The target is a DUF4177 domain-containing protein from Eubacteriales, a member of a family named for having no assigned function. The binder is an antibody Fv, and residues are numbered sequentially along each chain.

Target: MTYKTIVIDQVKKAKKLAMEIENKANEMAKSDWELVTFSTVASGKAVLVFRTQNDAAAEPEKEETPATKENDGTEK

Starting binder, heavy and light chains: VH: QVQLQESGPGLVKPSETLSLTCAVSGYSVSSFYGLGWIRQPPGKGLEWIGSIFHRGRTNYNPSLKSRVTISVDTSKNQFSLKLSSVTAADTAVYYCAGESFEPSSFDNWGQGTLVTVSS VL: QSVLTQPPSVSAAPGQKVTISCSGSSSNIGSSFVSWYQQLPGTAPKLLIYDSNKRPSGIPDRFSGSKSGTSATLGITGLQTGDEADYYCGTRDSRGIWVFGGGTKLEIK

Folding the sequences together gives this model.
Amino acid sequence: MTYKTIVIDQVKKAKKLAMEIENKANEMAKSDWELVTFSTVASGKAVLVFRTQNDAAAEPEKEETPATKENDGTEK
Amino acid sequence: QVQLQESGPGLVKPSETLSLTCAVSGYSVSSFYGLGWIRQPPGKGLEWIGSIFHRGRTNYNPSLKSRVTISVDTSKNQFSLKLSSVTAADTAVYYCAGESFEPSSFDNWGQGTLVTVSS
Amino acid sequence: QSVLTQPPSVSAAPGQKVTISCSGSSSNIGSSFVSWYQQLPGTAPKLLIYDSNKRPSGIPDRFSGSKSGTSATLGITGLQTGDEADYYCGTRDSRGIWVFGGGTKLEIK
Repeated sequence: MTYKTIVIDQVKKAKKLAMEIENKANEMAKSDWELVTFSTVASGKAVLVFRTQNDAAAEPEKEETPATKENDGTEK
Repeated sequence: QVQLQESGPGLVKPSETLSLTCAVSGYSVSSFYGLGWIRQPPGKGLEWIGSIFHRGRTNYNPSLKSRVTISVDTSKNQFSLKLSSVTAADTAVYYCAGESFEPSSFDNWGQGTLVTVSS
Repeated sequence: QSVLTQPPSVSAAPGQKVTISCSGSSSNIGSSFVSWYQQLPGTAPKLLIYDSNKRPSGIPDRFSGSKSGTSATLGITGLQTGDEADYYCGTRDSRGIWVFGGGTKLEIK
């Protein structure tokens, strides 16, 4: 289990900050990095925490499917 | 100073396999968000070939996927490209490039190496 | 035949401003960040803009980027002869596949 953090900075409006969080989370998901949490630390700043997992327990995903791979979150 | 440097044969015969290595210095291959190969035919634009990510997962350009293998050798701090069954259409300058987590875009590039496919 | 569409060339005089457009679709620009790359003659591409509108360290603020809908724009003000280069837009689409524009040649009068 590996974690990385990203800082979003200089975003004043809450709706714009929410959109940047969503956009960054969706971008990171393309490489199997899951957003775990975020926190705002000052006006216009947020710290996003991402993790990635290789599923020796939660499996290889490239083929198909096996039914019971749905572990969640911290999951994994 | 992070540096990427391509190496490999500059001339490859049709139907053979093009094989390139990117040596990385000043930063661990394991610390990049992604490691990619991009090519540019002479006088033309950029074409992404593929990338390799944390723990070895790969994404390849669908138009090339059946012929492409990208791999990482962490002990040598290198990553490589193999492109099989080449034709003259594969003649290009080949770049290796890295994506750091910020910006999650190709922020580090090698200088490029020309590979010519010719009989 | 590039997935993202850019004008083949733009030109302007030193000191002027240009914009370079990049048009895509909902599955690429519409759902993803856009990056811009500068390629000076005979050199490798260099990251100029990332996350659609942010500059890496060392890129002057006369370079700017924006994105709206399925299109992105690179803006360059205070043009200098050293800005003569090819400019590419790129994005990672919804499948995680990188796609690039065909490039725009900026000619300085």

Everything described here, structures and outcomes alike, was computed by a model, and nothing was measured.

The site centered on a target helix carrying E20, N23, K24, E27, M28, K30 and S31, flanked by strand residues T2, K4, I6 and T52 and by loop residues that included D9, Q10, D32 and W33. It was strongly charged, with a smaller nonpolar area around I6, M28 and W33. In the starting model, the heavy chain covered M28, S31, D32 and W33, while the light chain lay along the helix and paired charges with E20, K24 and E27. Each step below was compared with the best design up to that point, called the reference.

The first step made the edit F33L in light CDR-L1. F33 lay against the target's N23, K24 and E27. The modeled complex suggested that F33L, versus the reference, tightened binding to the target by a large margin, and it became the new reference. L33 still packed on N23 and E27, and its backbone gained an H-bond to E27. A smaller nonpolar side chain probably suited this polar stretch of helix better than a bulky aromatic ring.

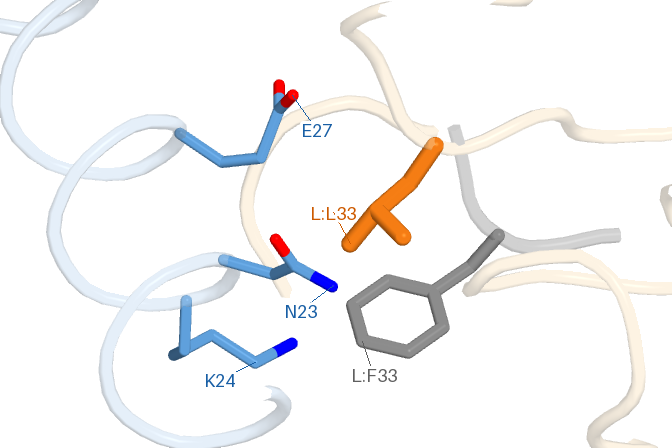
Close-up of light F33L near target N23, K24 and E27, with the old side chain in gray, the new one in orange and the target's residues in blue. Throughout, dashed lines are the polar contacts of just the one model drawn; only those that persist from model to model count as bonds in the text.

The next step made Y33L in heavy CDR-H1, where Y33 packed on the target's K4, M28 and W33. Against the reference, the Y33L variant was predicted to win on affinity, by a plain margin, and it was carried forward. L33 packed on M28, S31 and W33, and the pose shifted. Nearby, heavy F101 gained packing on K4, I6 and M28, while heavy E102 lost a salt bridge with K24. Leucine's nonpolar character likely suited M28 and W33.

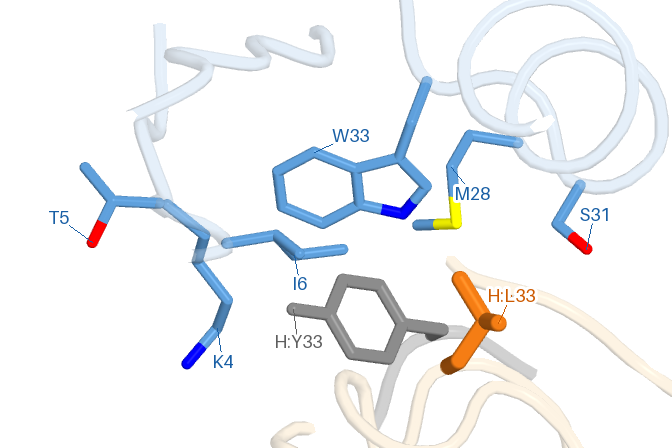
Close-up of heavy Y33L, with target K4, T5, I6, M28, S31 and W33.

The following step made E102G in heavy CDR-H3. E102 now had only marginal contact with the target's I6 and V7. Incorporating E102G was expected to reduce affinity greatly, so the reference stayed. G102 grazed K24, and the pose shifted: heavy L33 and F53 lost their packing on S31, and F101 lost K4, though heavy S31 and H54 gained contacts with K4 and T2. These mixed changes did not clearly explain so large a predicted loss.

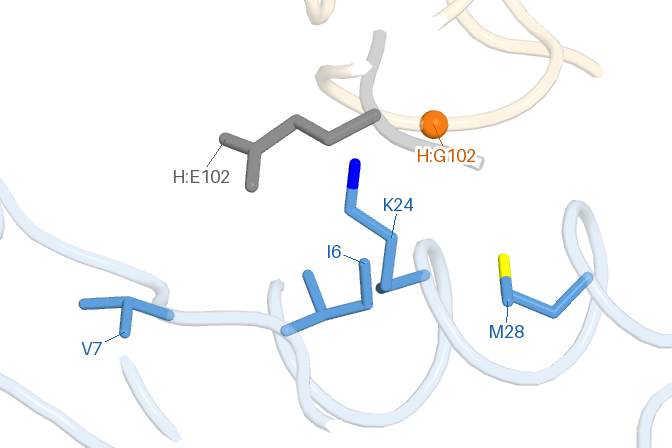
Close-up of heavy E102G, with target I6, V7, K24 and M28.

Next came R55S in heavy CDR-H2. R55 sat at the edge of the target loop Q53 to A56 without firm contact. After R55S, the modeled binder held on to the target about as tightly as the reference did, and the reference was unchanged. S55 formed an H-bond to D32 and packed on it, while light R92 lost an H-bond to S31. The small polar side chain probably replaced one weak set of contacts with another of similar worth.

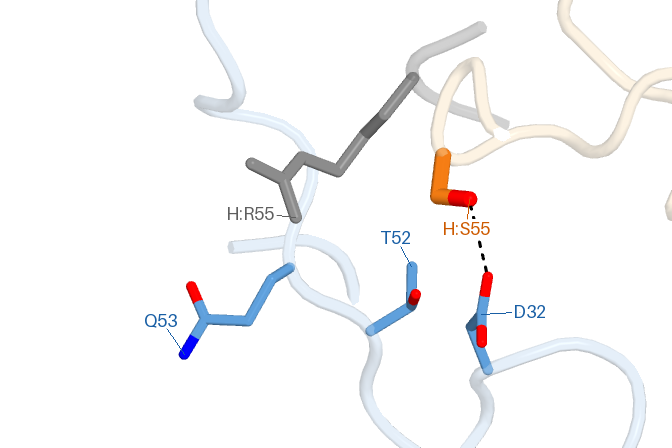
Close-up of heavy R55S, with the old binder laid onto the new pose and target D32, T52 and Q53 drawn.

A further step made S104Y in heavy CDR-H3, where S104 held an H-bond to the target's K24. Within the binder, the S104Y change was predicted to decrease affinity for the target greatly, and the reference was kept. Y104 formed more contacts of its own, with H-bonds to S31 and to the backbone of E27 and packing on E27, M28 and S31. Yet heavy L33 lost packing on S31, heavy R57 its H-bond to the K30 backbone, and light R92 its H-bond to S31. The bulk of tyrosine may have disturbed its neighbors.

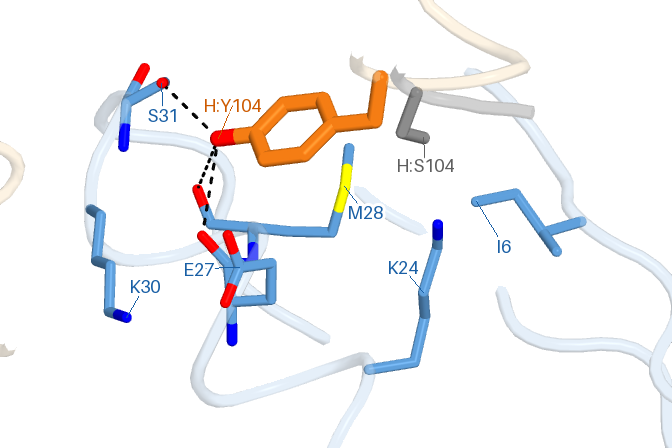
Close-up of heavy S104Y, with target I6, K24, E27, M28, K30 and S31.

The step after that made H54Y in heavy CDR-H2, where H54 packed on the target's T52. H54Y appeared inconsequential for predicted binding, and H54 remained in the reference. Y54 packed on T2, W33 and T52 and added an H-bond to T2, but these extra contacts brought no predicted gain. Both are aromatic side chains that can also form H-bonds, which may be why they were interchangeable here.

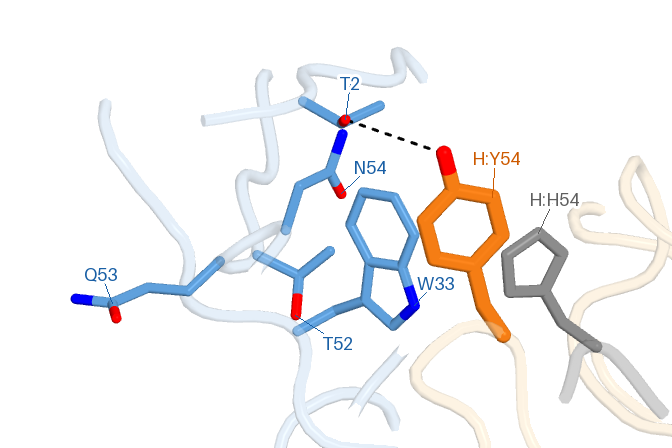
Close-up of heavy H54Y, with target T2, W33, T52, Q53 and N54.

R57K followed, also in heavy CDR-H2. R57 formed a salt bridge with the target's D32, packed on it, and made an H-bond to the backbone of K30. The modeled complex suggested that R57K, versus the reference, loosened binding to the target, plainly though not drastically, so R57 was retained. K57 kept only the salt bridge with D32. Positive charge alone was probably not enough to replace arginine's additional contacts.

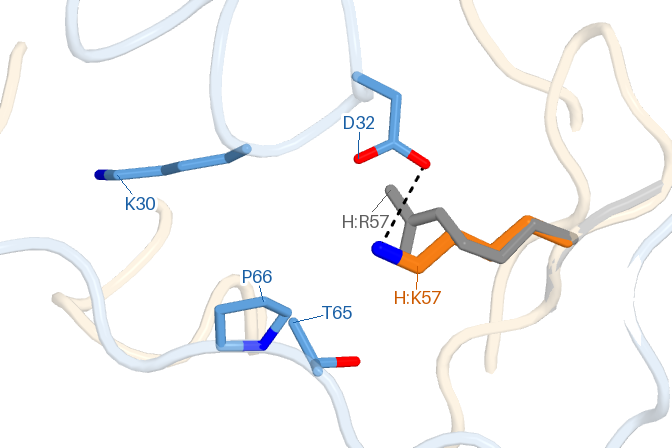
Close-up of heavy R57K, with the old binder laid onto the new pose and target K30, D32, T65 and P66 drawn.

Light position 33 was edited again, this time L33G. In the reference, L33 packed on the target's N23, K24 and E27. Against the reference, the L33G variant was predicted to lose on affinity by a wide margin, and L33 stayed. G33 merely grazed E27, and heavy S104 lost its H-bond to K24. Glycine has no side chain with which to pack on the helix, the likeliest reason for the loss.

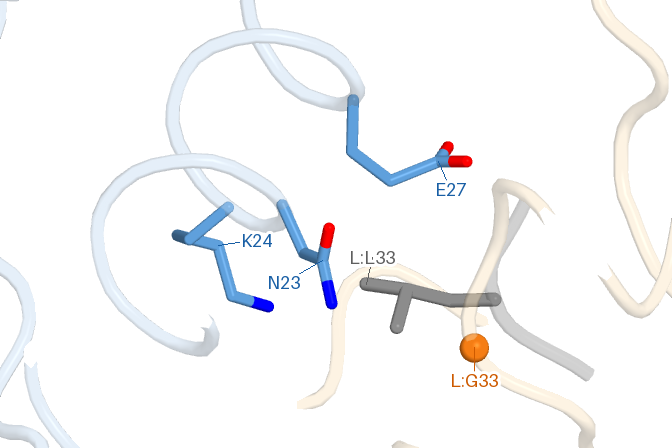
Close-up of light L33G, with target N23, K24 and E27.

The next step made R55K in heavy CDR-H2, again starting from an R55 with only loose contact around Q53 to A56. Incorporating R55K was not expected to alter affinity noticeably, and the reference stood. K55 packed on T52 and N54. The positive charge was preserved, and the position seemed tolerant.

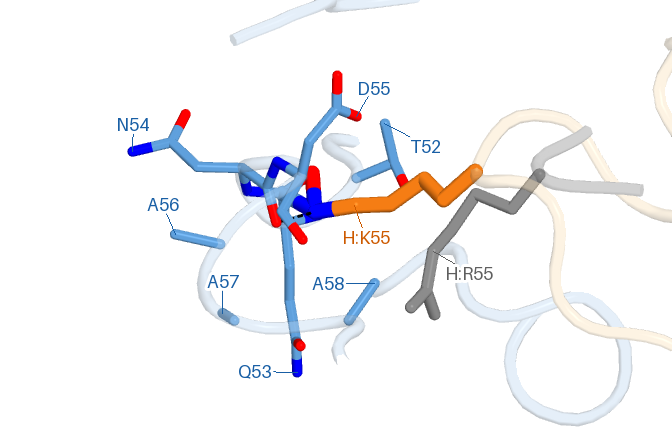
Close-up of heavy R55K, with target T52, Q53, N54, D55, A56, A57 and A58.

Four edits then came together: heavy R55S, S100T and E102G, and light S52N. R55 and E102 had only marginal target contact, while S100 and S52 had none that was steady. After these edits, the binder was predicted to hold on to the target more tightly than the reference did, by a plain margin, and all four were carried forward. S55 formed an H-bond to D32 and packed on it; T100 and G102 grazed K4 and I6, and N52 stayed clear. The pose shifted, with heavy L33 gaining K4, heavy S31 a backbone H-bond to K4, and heavy H54 an H-bond to T2. The gain belonged to the set: R55S alone had been neutral and E102G alone strongly unfavorable in the earlier reference.

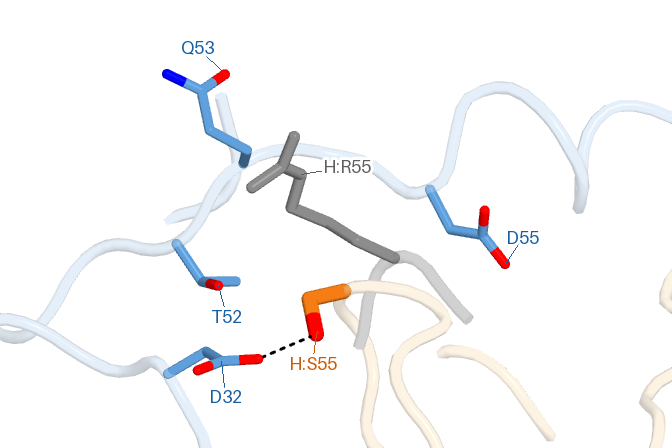
Close-up of heavy R55S, with the old binder laid onto the new pose and target D32, T52, Q53 and D55 drawn.

Another group combined heavy R57N and Y60T with light R55L and R92T. R57 held D32 and the K30 backbone, Y60 had no steady contact, light R55 made a backbone H-bond to Q10, and R92 paired with E27 while also contacting K30 and S31. Within the binder, these changes were together predicted to decrease affinity for the target greatly, and none was kept. N57 retained contact with D32 but no salt bridge, T92 kept only an H-bond to K30, and L55 lost Q10. Losing two positive charges opposite D32 and E27 probably contributed, though the group hides each share.

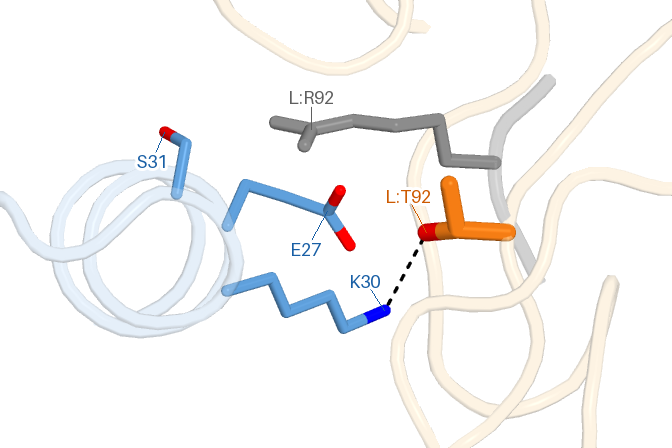
Close-up of light R92T, with target E27, K30 and S31.

The next group was heavy S31G, S55R and P103I with light K54Q. S31 made a backbone H-bond to K4, S55 contacted D32, P103 packed on K24, E27 and M28, and K54 bridged to E20 while reaching D9 and Q10. The combination appeared strongly detrimental to predicted binding, so the reference remained. G31 kept its backbone H-bond and R55 gained a salt bridge with D32, but I103 moved to E27 and S31, and Q54 kept only the D9 backbone. Replacing charged lysine with neutral glutamine removed the pairing with E20, a possible part of the loss.

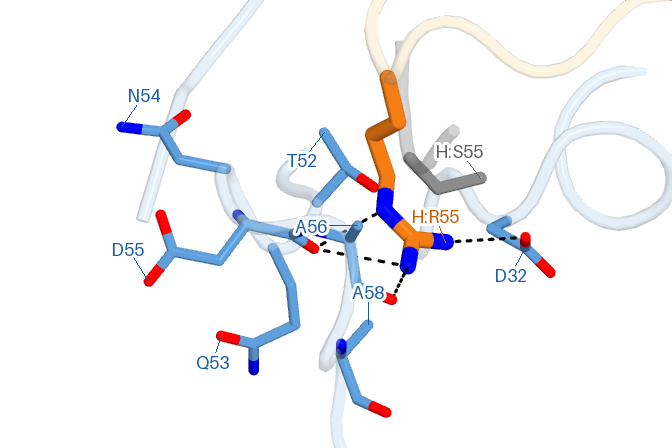
Close-up of heavy S55R, with target D32, T52, Q53, N54, D55, A56 and A58.

Then heavy L33Y, S55R and T100S were joined by light S32N. L33 packed on K4, I6, M28 and W33, S55 contacted D32, T100 grazed K4, and light S32 formed an H-bond to K30. The modeled complex suggested that this set, versus the reference, loosened binding to the target by a large margin, and it was dropped. Y33 packed on the same four residues and N32 kept its H-bond, while R55 moved to N54. Heavy P103 lost K24 and E27, and S104 lost its H-bond to E27. The contacts did not show which edit mattered most.

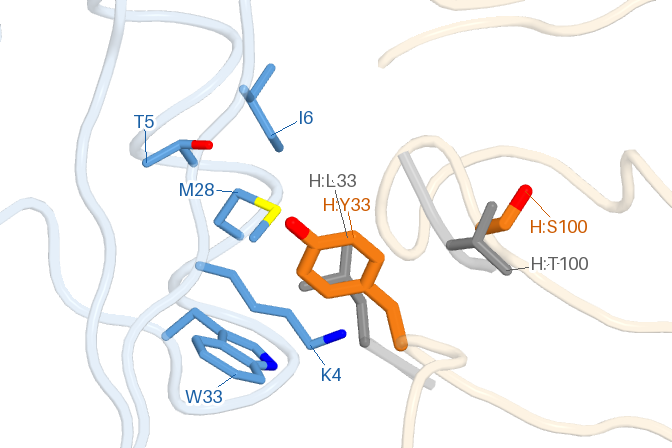
Close-up of heavy L33Y and T100S, with target K4, T5, I6, M28 and W33.

A different group held heavy F53W and light S31T, D51W and K54E. F53 packed on S31, light S31 grazed K30, D51 formed a salt bridge with K24, and K54 paired with E20 and contacted D9 and Q10. Against the reference, this variant was predicted to lose on affinity by a wide margin, and the reference held. W53 still packed on S31 and T31 grazed E27, but W51 packed on I6 and K24 without a salt bridge, and E54 lost steady contact altogether. Placing a negative charge near E20 was probably unfavorable, although the edits were not separated.

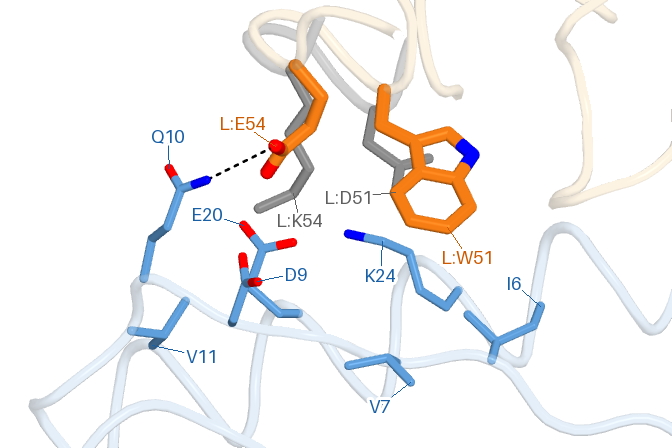
Close-up of light K54E and D51W, with target I6, V7, D9, Q10, V11, E20 and K24.

The next set, all heavy, was L33Y, S55R, T100G and G102D. L33 packed on K4, I6, M28 and W33, S55 contacted D32, and T100 and G102 only grazed K4 and I6. Incorporating these edits was expected to reduce affinity greatly, and the reference did not change. Y33 kept the same packing partners, R55 packed on N54 and D55, G100 had no steady contact, and D102 formed a salt bridge with K24. That new charge pair did not rescue the set, in which P103 and S104 again lost contacts with the helix.

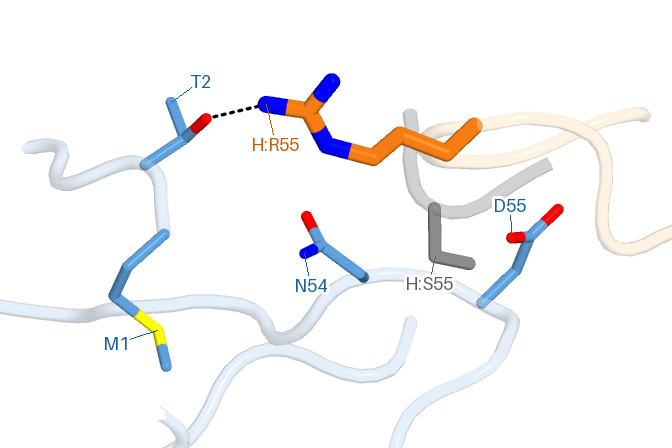
Close-up of heavy S55R, with the old binder laid onto the new pose and target M1, T2, N54 and D55 drawn.

R92D in light CDR-L3 was then made alone. R92 formed a salt bridge with E27, H-bonds to S31 and the E27 backbone, a backbone H-bond to K30, and packing on K30. After R92D, the binder was predicted to hold on to the target more loosely than the reference did, by a plain margin, and R92 was kept. D92 formed a salt bridge with K30 but put a like charge close to E27, a probable reason for the loss.

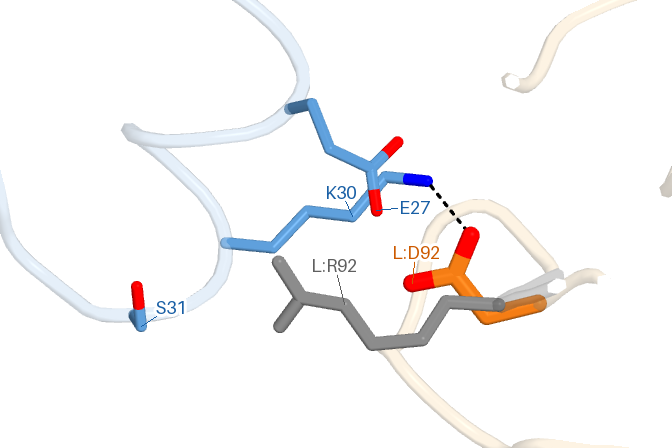
Close-up of light R92D, with target E27, K30 and S31.

The best design overall was therefore the one carrying heavy Y33L, R55S, S100T and E102G with light F33L and S52N, predicted to bind far better than the start.

Final binder, heavy and light chains: VH: QVQLQESGPGLVKPSETLSLTCAVSGYSVSSFLGLGWIRQPPGKGLEWIGSIFHSGRTNYNPSLKSRVTISVDTSKNQFSLKLSSVTAADTAVYYCAGETFGPSSFDNWGQGTLVTVSS VL: QSVLTQPPSVSAAPGQKVTISCSGSSSNIGSSLVSWYQQLPGTAPKLLIYDNNKRPSGIPDRFSGSKSGTSATLGITGLQTGDEADYYCGTRDSRGIWVFGGGTKLEIK

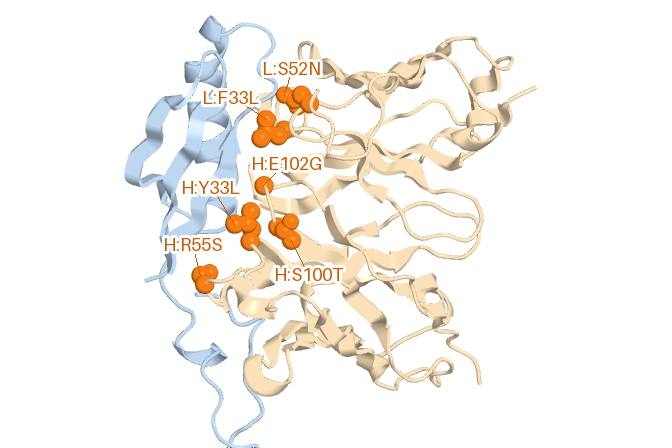
The whole final complex, with the target in pale blue, the binder in pale orange and the side chains that differ from the start as orange spheres.

Taken together, the predictions favored a binder that matched this target's charges and kept its nonpolar contacts modest in size. At light 33, leucine was favored over both bulkier phenylalanine and bare glycine. At heavy 33, leucine against M28 and W33 was favored over tyrosine, whose two later returns came only within losing groups. Arginine was favored at heavy 57, facing D32 and K30, and at light 92, facing E27 and K30: lysine at the first and aspartate at the second were each worse alone. Light D51 and K54 paired with K24 and E20 and seemed worth keeping, but they were altered only in groups, so their separate value remained uncertain. Heavy 104 favored small serine over tyrosine. Heavy 54 accepted histidine or tyrosine, and heavy 55 accepted arginine, serine or lysine when changed alone. Glycine at heavy 102 depended on its surroundings, being unfavorable alone yet present in the best design. The predictions advised against negative charge near E20 or E27, loss of the light 33 side chain, and added bulk at heavy 104, even where it brought new contacts.